Side-chain choices in a minibinder against Devosia hemerythrin

The target is a hemerythrin from Devosia, and the sequence used here may be a single domain of that protein. Its binding site consists of two helical stretches and a neighbouring loop.

Target sequence: MCGDCQPTDTVIDVRMIAPRLRHPMIFTAFENLGSGEAFIIINDHDPRPLQYQFAAEYPDQVDWAYEAQGPEVWQVRVTRRAA

Starting minibinder, 94 residues: QLFEGSLDFDYNNLTRSTVSELFNLVISAFSSKEVRRRLRIYKRIFVKAEKRFTAAQFDDIIIMNADFAEMNGGTLEVEQLSETRGRVIIRAHQ

Folding the sequences together gives this model.
């Protein structure tokens, strides 16, 4: 299960999502965040490429914090920075 | 005019050169200056970030580029050549 998650956290388990749906769902979730709000990504590998996508699309707007770093489960908290 | 290009890769040797070649292939498939400019930004970020990539990370990068291709009227497919080698094939109208 999601470690350190609160009941109100939005959790996106990327392994449960068809590859073509991942980008729309993840980036829509980010677009829907208010300042300081976050959602959680769960993956079966280091989702570092996704971090780079966020850096390209939303420069300086994203906090990326690992909450679990494998080997089997990777959990990242993605926070929208205050304007 | 139909563009078709490909890139062979080895999952046992995924380097920044491999990723650079992938982005170059995708960039070459589209004539739009805005699309190319955007892809060059991605290329710079990815190429400078890591010396090597895991197979799973490279698959993520392939999927990202496939999404980009489909949004711009192209397709990106992957063909398995062996247990450890693959081929990216991109098709687009220019």
């Amino acid at each position: 299960m999601c470690g350190d998650c609160q009941p109100t956290d939005t959790v996106i388990d990327v392994r449960m999502i068809a590859p073509r749906l991942r980008h729309p769902m993840i980036f829509t979730a980010f677009e829907n965040l208010g300042s300081g709000e976050a959602f959680i990504i769960i993956n079966d590998h280091d989702p570092r490429p996704l971090q780079y996508q966020f850096a390209a699309e939303y420069p300086d707007q994203v906090d990326w914090a690992y909450e679990a770093q494998g080997p089997e489960v990777w959990q990242v908290r993605v926070t929208r920075r205050a304007a | 005019q139909l563009f078709e290009g490909s890139l062979d890769f080895d999952y046992n040797n995924l380097t920044r050169s491999t990723v650079s070649e992938l982005f170059n292939l995708v960039i070459s498939a589209f004539s739009s200056k805005e699309v190319r400019r955007r892809l060059r930004i991605y290329k710079r970020i990815f190429v400078k970030a890591e010396k090597r990539f895991t197979a799973a990370q490279f698959d993520d990068i392939i999927i990202m580029n496939a999404d980009f291709a489909e949004m711009n009227g192209g397709t990106l497919e992957v063909e398995q050549l062996s247990e450890t080698r693959g081929r990216v094939i991109i098709r687009a109208h220019q």

All structures and binding effects here are computed predictions, not measurements.

The binder's helix 2 and the following loop face the target from Arg48 to Glu57, while its helix 3 reaches target Pro19, His45, Pro49 and Gln53. Every mutation is in the binder. Each candidate is made from, and compared with, the current lead, which at first is the starting design.

Problem 1. Binder Tyr42 lies against target Gln53, Ala56 and Glu57, hydrogen bonding to the last. Binder Ile45 touches target Tyr52 and Ala56, and binder Gln57 touches target Pro49. Would Y42F/I45M/Q57D be a gain or a loss for binding?

Solution. Neither one, by prediction, so the lead stays. Phe42 loses the hydrogen bond and the contact with target Gln53, while Met45 adds target Ala55. Salt bridges join binder Asp57 to target Arg48 and binder Glu70 to target Arg20. Gains and losses may cancel.

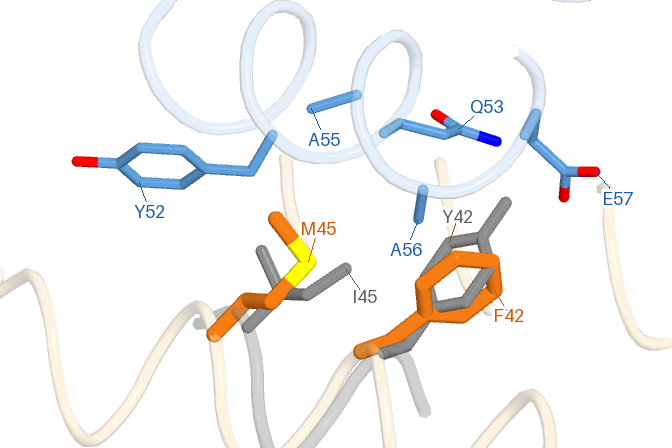
Y42F and I45M beside target Tyr52, Gln53, Ala56 and Glu57, with old side chains gray, new ones orange and target residues blue. The close-ups each come from a single predicted structure, whose polar contacts are dashed; some don't hold up in repeat predictions, and the text doesn't count them.

Problem 2. Binder Ile41, in helix 2, has no lasting contact with the target. Is I41R likely to harm binding?

Solution. No, a large benefit is predicted, and this candidate becomes the lead. Arg41 hydrogen bonds to the backbone of target Ala56, and binder Ile45 picks up target Ala55. Arginine's length and donor groups probably supply an anchor that isoleucine cannot.

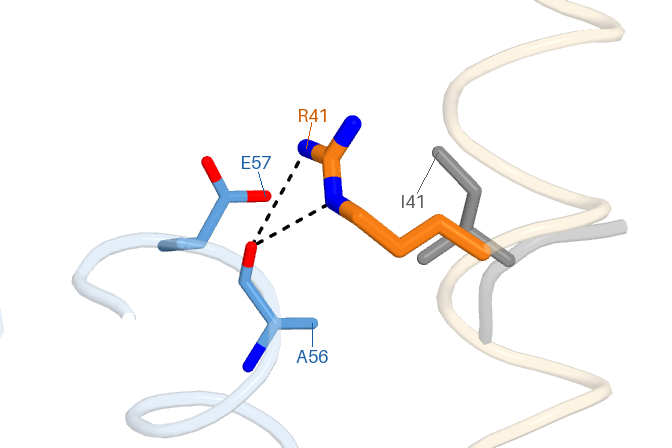
I41R beside target Ala56 and Glu57.

Problem 3. Binder Asp67, in helix 3, only grazes target His23. Can I order D67N without worrying about losing binding?

Solution. No, predicted binding drops, and the mutation is set aside. Asn67 brushes target Arg20 and His23. Binder Ile63 gains target Arg20, while binder Ile45 loses target Ala55. These small shifts do not clearly explain the drop.

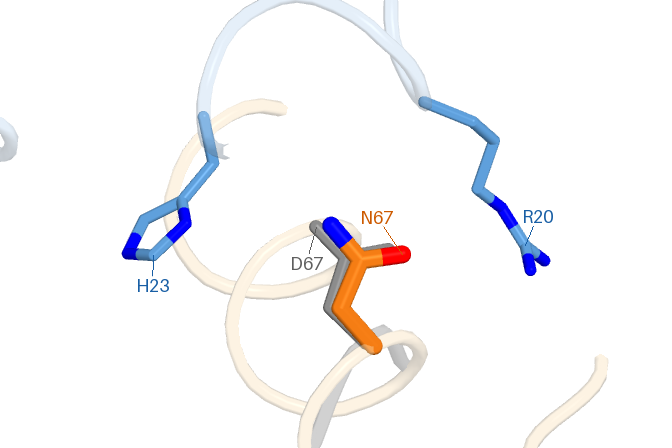
D67N beside target Arg20 and His23.

Problem 4. Binder Glu50, in the loop after helix 2, forms a salt bridge with target Arg48 and both leans on and hydrogen bonds to target Tyr52. How does E50F stack up against the current lead?

Solution. Far behind it in predicted binding. The complex cannot be modelled reliably, so the new contacts are unknown. Phenylalanine can make neither polar interaction, which is the likely cost.

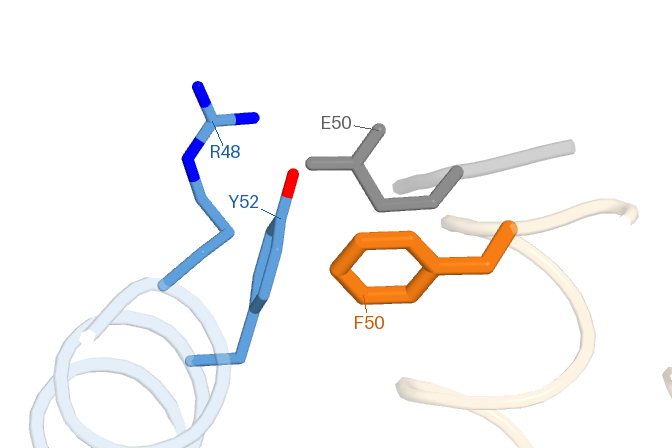
E50F beside target Arg48 and Tyr52.

Problem 5. Binder Arg41 bonds to the backbone of target Ala56, binder Glu50 holds target Arg48 and Tyr52, and binder Asp67 skims target His23. Does R41E/E50L/D67E hurt or help binding?

Solution. It is predicted to hurt badly, and no dependable binding arrangement emerges. Glu41 cannot donate arginine's hydrogen bond, and Leu50 cannot form a salt bridge. Both may matter, but the three mutations' effects cannot be separated.

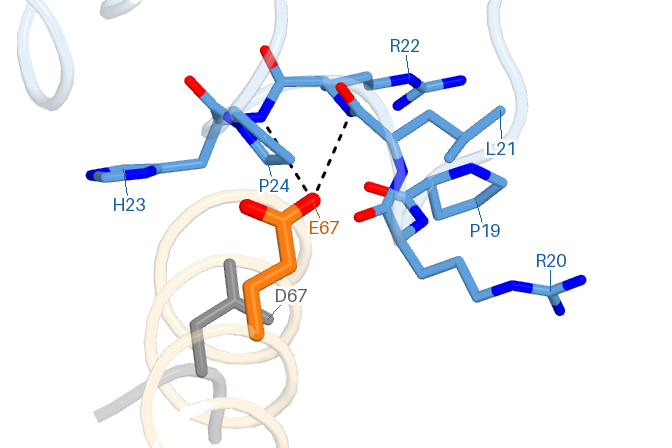
D67E beside the target stretch from Pro19 to Pro24.

Problem 6. Binder Tyr42 rests on target Gln53, Ala56 and Glu57, binder Glu50 engages target Arg48 and Tyr52, and binder Ile61, in helix 3, touches target Pro49. How would you characterise the impact of Y42W/E50L/I61F on the bound state?

Solution. The modelled bound state is greatly destabilised. Trp42 still bonds to target Glu57 but leaves target Ala56, Leu50 keeps only the packing against target Tyr52, and Phe61 has no stable contact. Binder Ile45 also loses target Ala55. Given E50F, losing Glu50's polar interactions probably contributes.

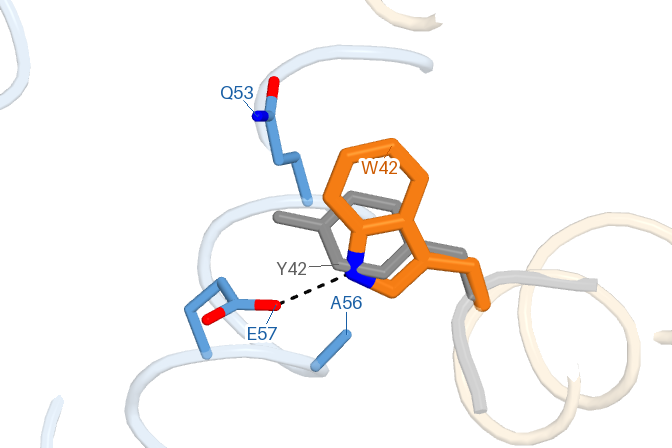
Y42W beside target Gln53, Ala56 and Glu57.

Problem 7. Binder Asp60, in helix 3, hydrogen bonds to target His45 and sits against both it and target Pro49. Would D60F be a gain or a loss for binding?

Solution. A large predicted loss, leaving the binder's placement uncertain. A bulky nonpolar ring cannot replace the hydrogen bond and may crowd a spot suited to a short polar group.

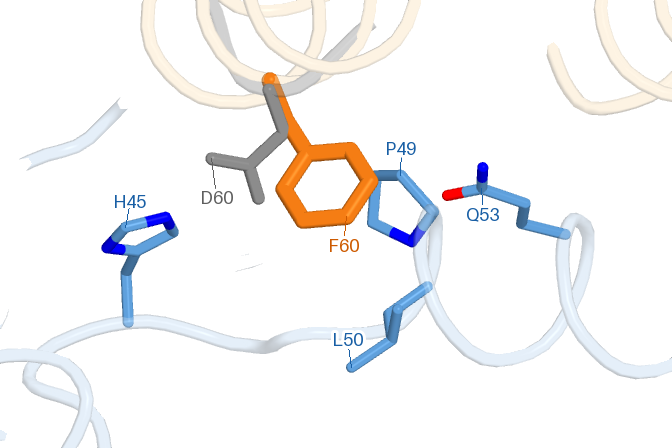
D60F beside target His45, Pro49, Leu50 and Gln53.

Problem 8. Binder Ile45, in helix 2, nestles among target Tyr52, Ala55 and Ala56. Is I45L likely to harm binding?

Solution. Yes, it is predicted to be harmful. Leu45 keeps both alanines but loses target Tyr52. Since leucine and isoleucine are the same size, the position of the branch probably determines whether they meet that ring.

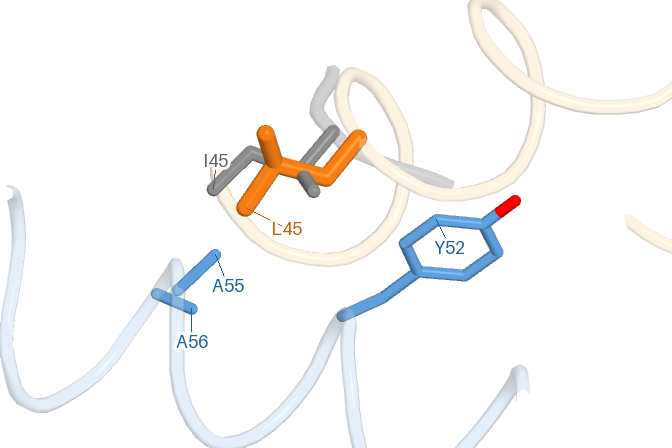
I45L beside target Tyr52, Ala55 and Ala56.

Problem 9. Binder Tyr42 covers target Gln53, Ala56 and Glu57 and hydrogen bonds to the glutamate. Can I order Y42R without worrying about losing binding?

Solution. No, predicted binding falls sharply. Arg42 forms a salt bridge with target Glu57 but gives up the ring's packing, while binder Met64 gains target Pro49 and Leu50. An exposed charge pair apparently cannot make up for the surface that tyrosine covers.

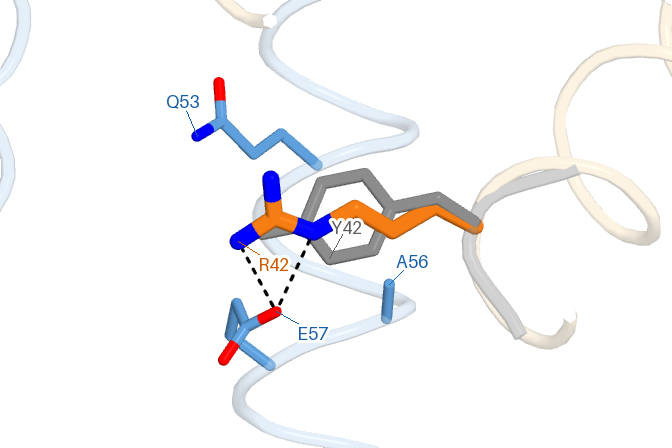
Y42R beside target Gln53, Ala56 and Glu57.

Problem 10. Binder Phe53, in the loop between helices 2 and 3, makes no persistent target contact. How does F53W stack up against the current lead?

Solution. Ahead of it in predicted binding, so F53W joins I41R in the lead. Trp53 settles against target Pro49 and Tyr52. Binder Phe46 gains target Gln53, though binder Ile45 loses target Ala55. The larger ring system probably reaches nonpolar surface that phenylalanine misses.

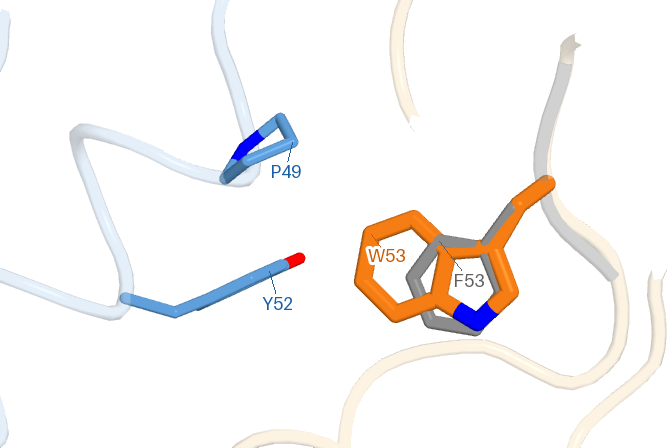
F53W beside target Pro49 and Tyr52.

Problem 11. In the binder's helix 3, Ile62 and Met71 have no regular target contact, and Asp67 just reaches target His23. Does I62L/D67N/M71E hurt or help binding?

Solution. It is predicted to help, and all three mutations enter the lead. Asn67 hydrogen bonds to the backbone of target Arg20, while Leu62 and Glu71 remain off the interface. Binder Ile63 gains target Arg20, and binder Ile45 regains target Ala55. D67N alone is a loss in the earlier lead, so its new bond may depend on the accompanying mutations or on Trp53.

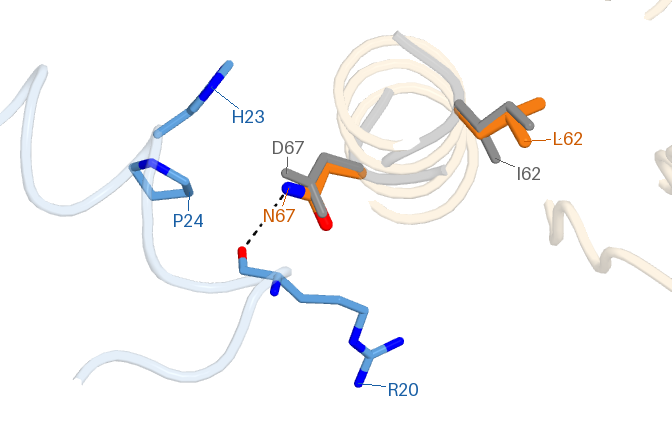
D67N and I62L with target Arg20, His23 and Pro24.

Problem 12. Binder Phe46, in helix 2, presses against target Pro49, Tyr52 and Gln53. What is the impact of F46M on the bound state?

Solution. Its predicted stability is about the same, and the lead keeps Phe46. Met46 loses target Gln53 but retains target Pro49 and Tyr52, suggesting that a flexible hydrophobic chain can do the essential packing here.

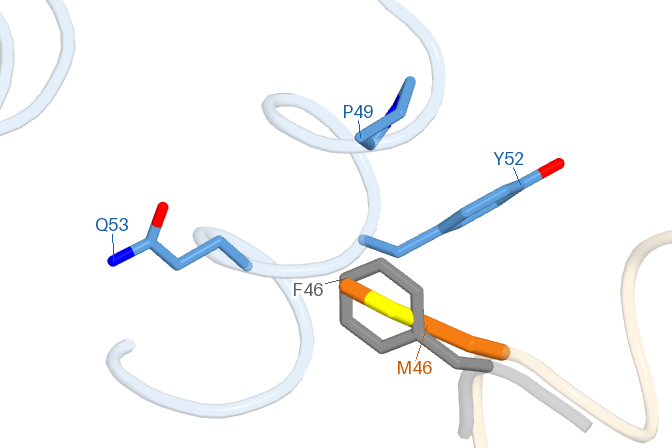
F46M beside target Pro49, Tyr52 and Gln53.

Problem 13. Binder Arg41 donates a hydrogen bond to the backbone of target Ala56. Is R41Y likely to harm binding?

Solution. Yes, predicted binding weakens. Tyr41 rests on target Ala56 without bonding to it, and binder Ile45 loses target Tyr52 and Ala55. The arginine's bond may help seat this part of helix 2.

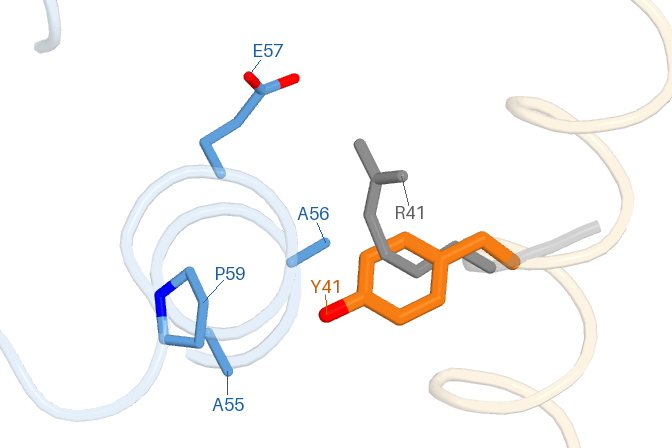
R41Y beside target Ala55, Ala56, Glu57 and Pro59.

Problem 14. Binder Leu2, in strand 1, and Ser32, in a loop, lack steady target contacts, while binder Met64, in helix 3, touches target Gln53. Can I order L2N/S32D/M64L without worrying about losing binding?

Solution. Yes, binding is expected to hold steady, and the lead is unchanged. Asn2 and Asp32 stay off the interface, and Leu64 only brushes target His23 and Gln53. Methionine's contact seems to contribute little.

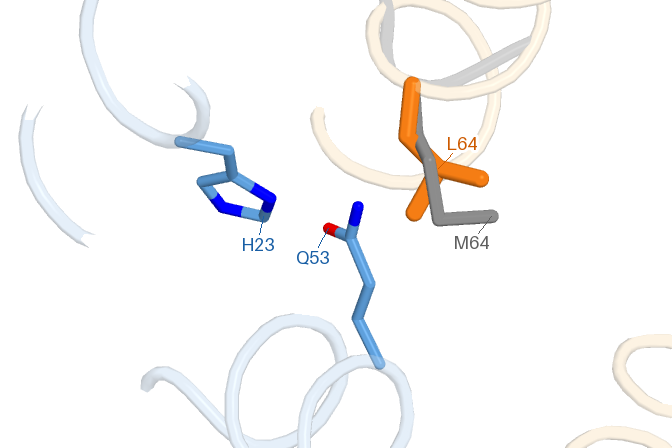
M64L beside target His23 and Gln53.

Problem 15. Binder Ile45 and Phe46 together cover target Pro49, Tyr52, Gln53, Ala55 and Ala56. Binder Asp60 bonds to target His45 and touches target Pro49. How does I45L/F46K/D60W stack up against the current lead?

Solution. Far behind it in predicted binding, with no trustworthy model of the complex. I45L and a ring at position 60 are each unfavorable alone in earlier candidates, and Lys46 may add the cost of putting a charge against nonpolar surface.

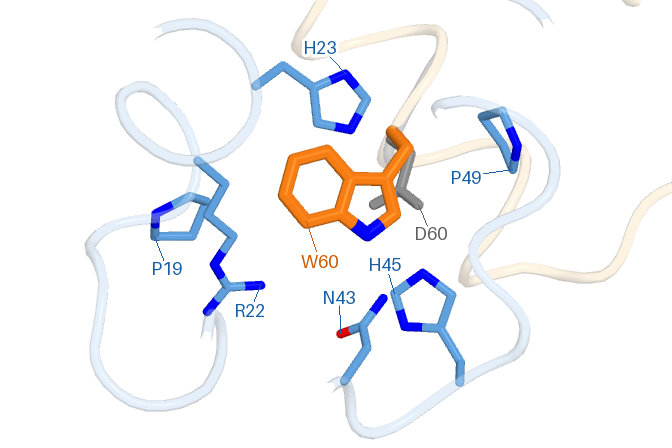
D60W, with the variant laid onto the earlier design's pose, near target Pro19, His23, His45 and Pro49.

Problem 16. Binder Arg41 and Gln57 bond to the backbones of target Ala56 and Asp46, respectively. Gln57 also touches target Pro49, and binder Met64 touches target Gln53. Does R41I/Q57E/M64F hurt or help binding?

Solution. It hurts, by prediction. Ile41 loses contact, while Phe64 keeps target Gln53. Binder Glu57 pairs with target Arg48 but sits near the like charge of target Asp46. Other losses include the salt bridge from binder Arg38 to target Glu57. Undoing I41R probably contributes, and repulsion may add to it.

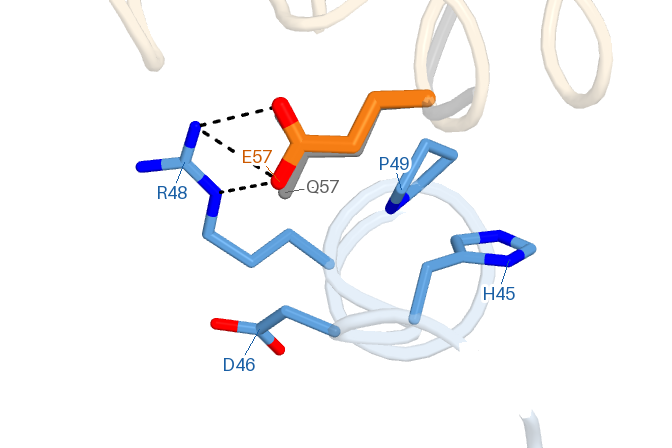
Q57E beside target His45, Asp46, Arg48 and Pro49.

Problem 17. Binder Tyr42 now hydrogen bonds to target Gln53 and Glu57, and lies against both and against target Ala56. Does Y42S hurt or help binding?

Solution. It is predicted to hurt. Ser42 scarcely reaches target Ala56, although binder Arg41 now leans on that residue. Serine retains a hydroxyl but is presumably too short to reproduce the bonds or the packing.

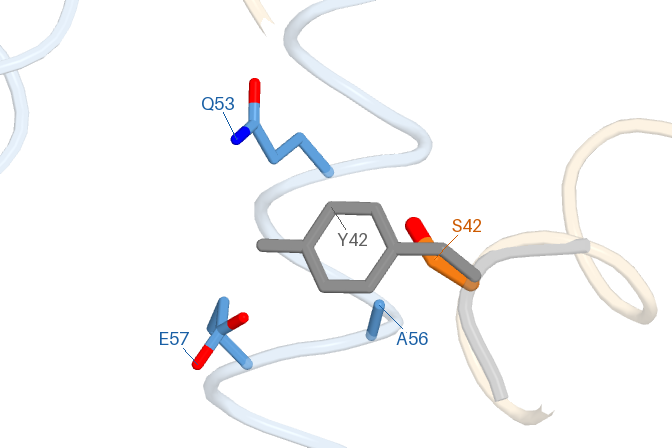
Y42S beside target Gln53, Ala56 and Glu57.

Problem 18. Binder Ile45 touches target Tyr52, Ala55 and Ala56, and binder Phe46 touches target Pro49, Tyr52 and Gln53. The binder's own Ala56, in helix 3, meets target His45. How does I45L/F46Y/A56H affect the bound state?

Solution. The modelled bound state is destabilised. Tyr46 adds hydrogen bonds to the backbones of target Pro49 and Gln53, and His56 still meets target His45, but Leu45 keeps only target Ala56. That lost packing is a plausible cause, in line with I45L alone, though the other mutations may contribute.

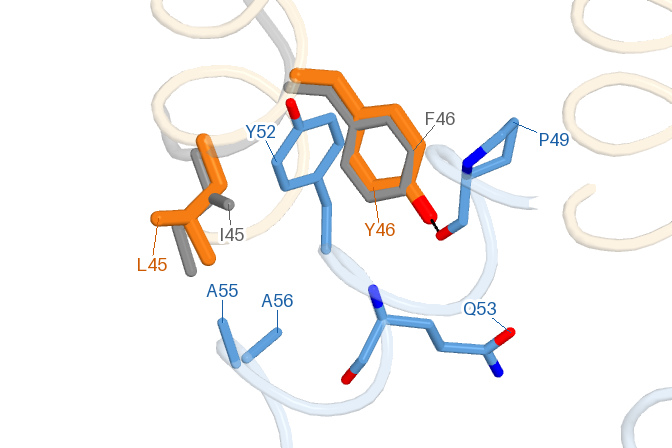
F46Y and I45L beside target Pro49, Tyr52, Gln53, Ala55 and Ala56.

Problem 19. Binder Gln57 and Asn67 bond to the backbones of target Asp46 and Arg20, respectively, and binder Asp60 bonds to target His45. Gln57 and Asp60 also touch target Pro49. Would Q57R/D60L/N67D be a gain or a loss for binding?

Solution. A large predicted loss, with no reliable bound structure. The mutations probably disrupt hydrogen bonding along helix 3, and Arg57 may repel target Arg48, but none can be singled out.

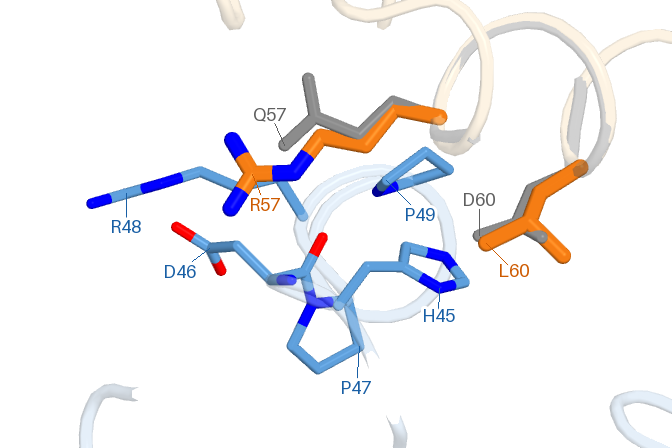
Q57R and D60L, with the variant laid onto the earlier design's pose, near target His45, Asp46, Arg48 and Pro49.

The best design overall is candidate 11, which carries I41R/F53W/I62L/D67N/M71E relative to the start. Its predicted binding is far better than the starting design's, and its interface is modelled with confidence.

Final sequence: QLFEGSLDFDYNNLTRSTVSELFNLVISAFSSKEVRRRLRRYKRIFVKAEKRWTAAQFDDILIMNANFAEENGGTLEVEQLSETRGRVIIRAHQ

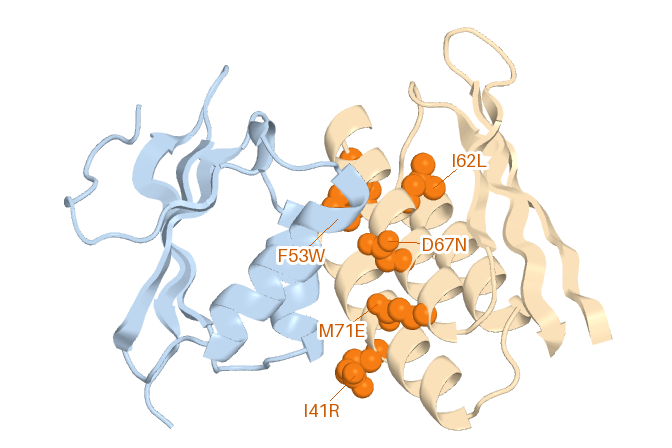
The whole final complex, with the target pale blue, the binder pale orange and side chains that differ from the start as orange spheres.

The predictions favor a binder that covers target Pro49, Tyr52 and Ala56 with well-fitted hydrophobic side chains. On the binder, that means tyrosine at 42, isoleucine at 45, phenylalanine or methionine at 46, and tryptophan at 53. Phe42 and Met45 appear tolerable, though they are tested only together and alongside Q57D.

Around that patch, they favor polar anchors: binder Arg41 for the backbone of target Ala56, binder Glu50 for target Arg48 and Tyr52, and binder Asp60 for target His45. Binder Asn67, which bonds to the backbone of target Arg20, is supported only in the company of Trp53, Leu62 and Glu71.

The changes to avoid in the binder, according to the predictions, are hydrophobic replacements for Glu50 or Asp60, arginine or serine at 42, leucine at 45, and giving up Arg41.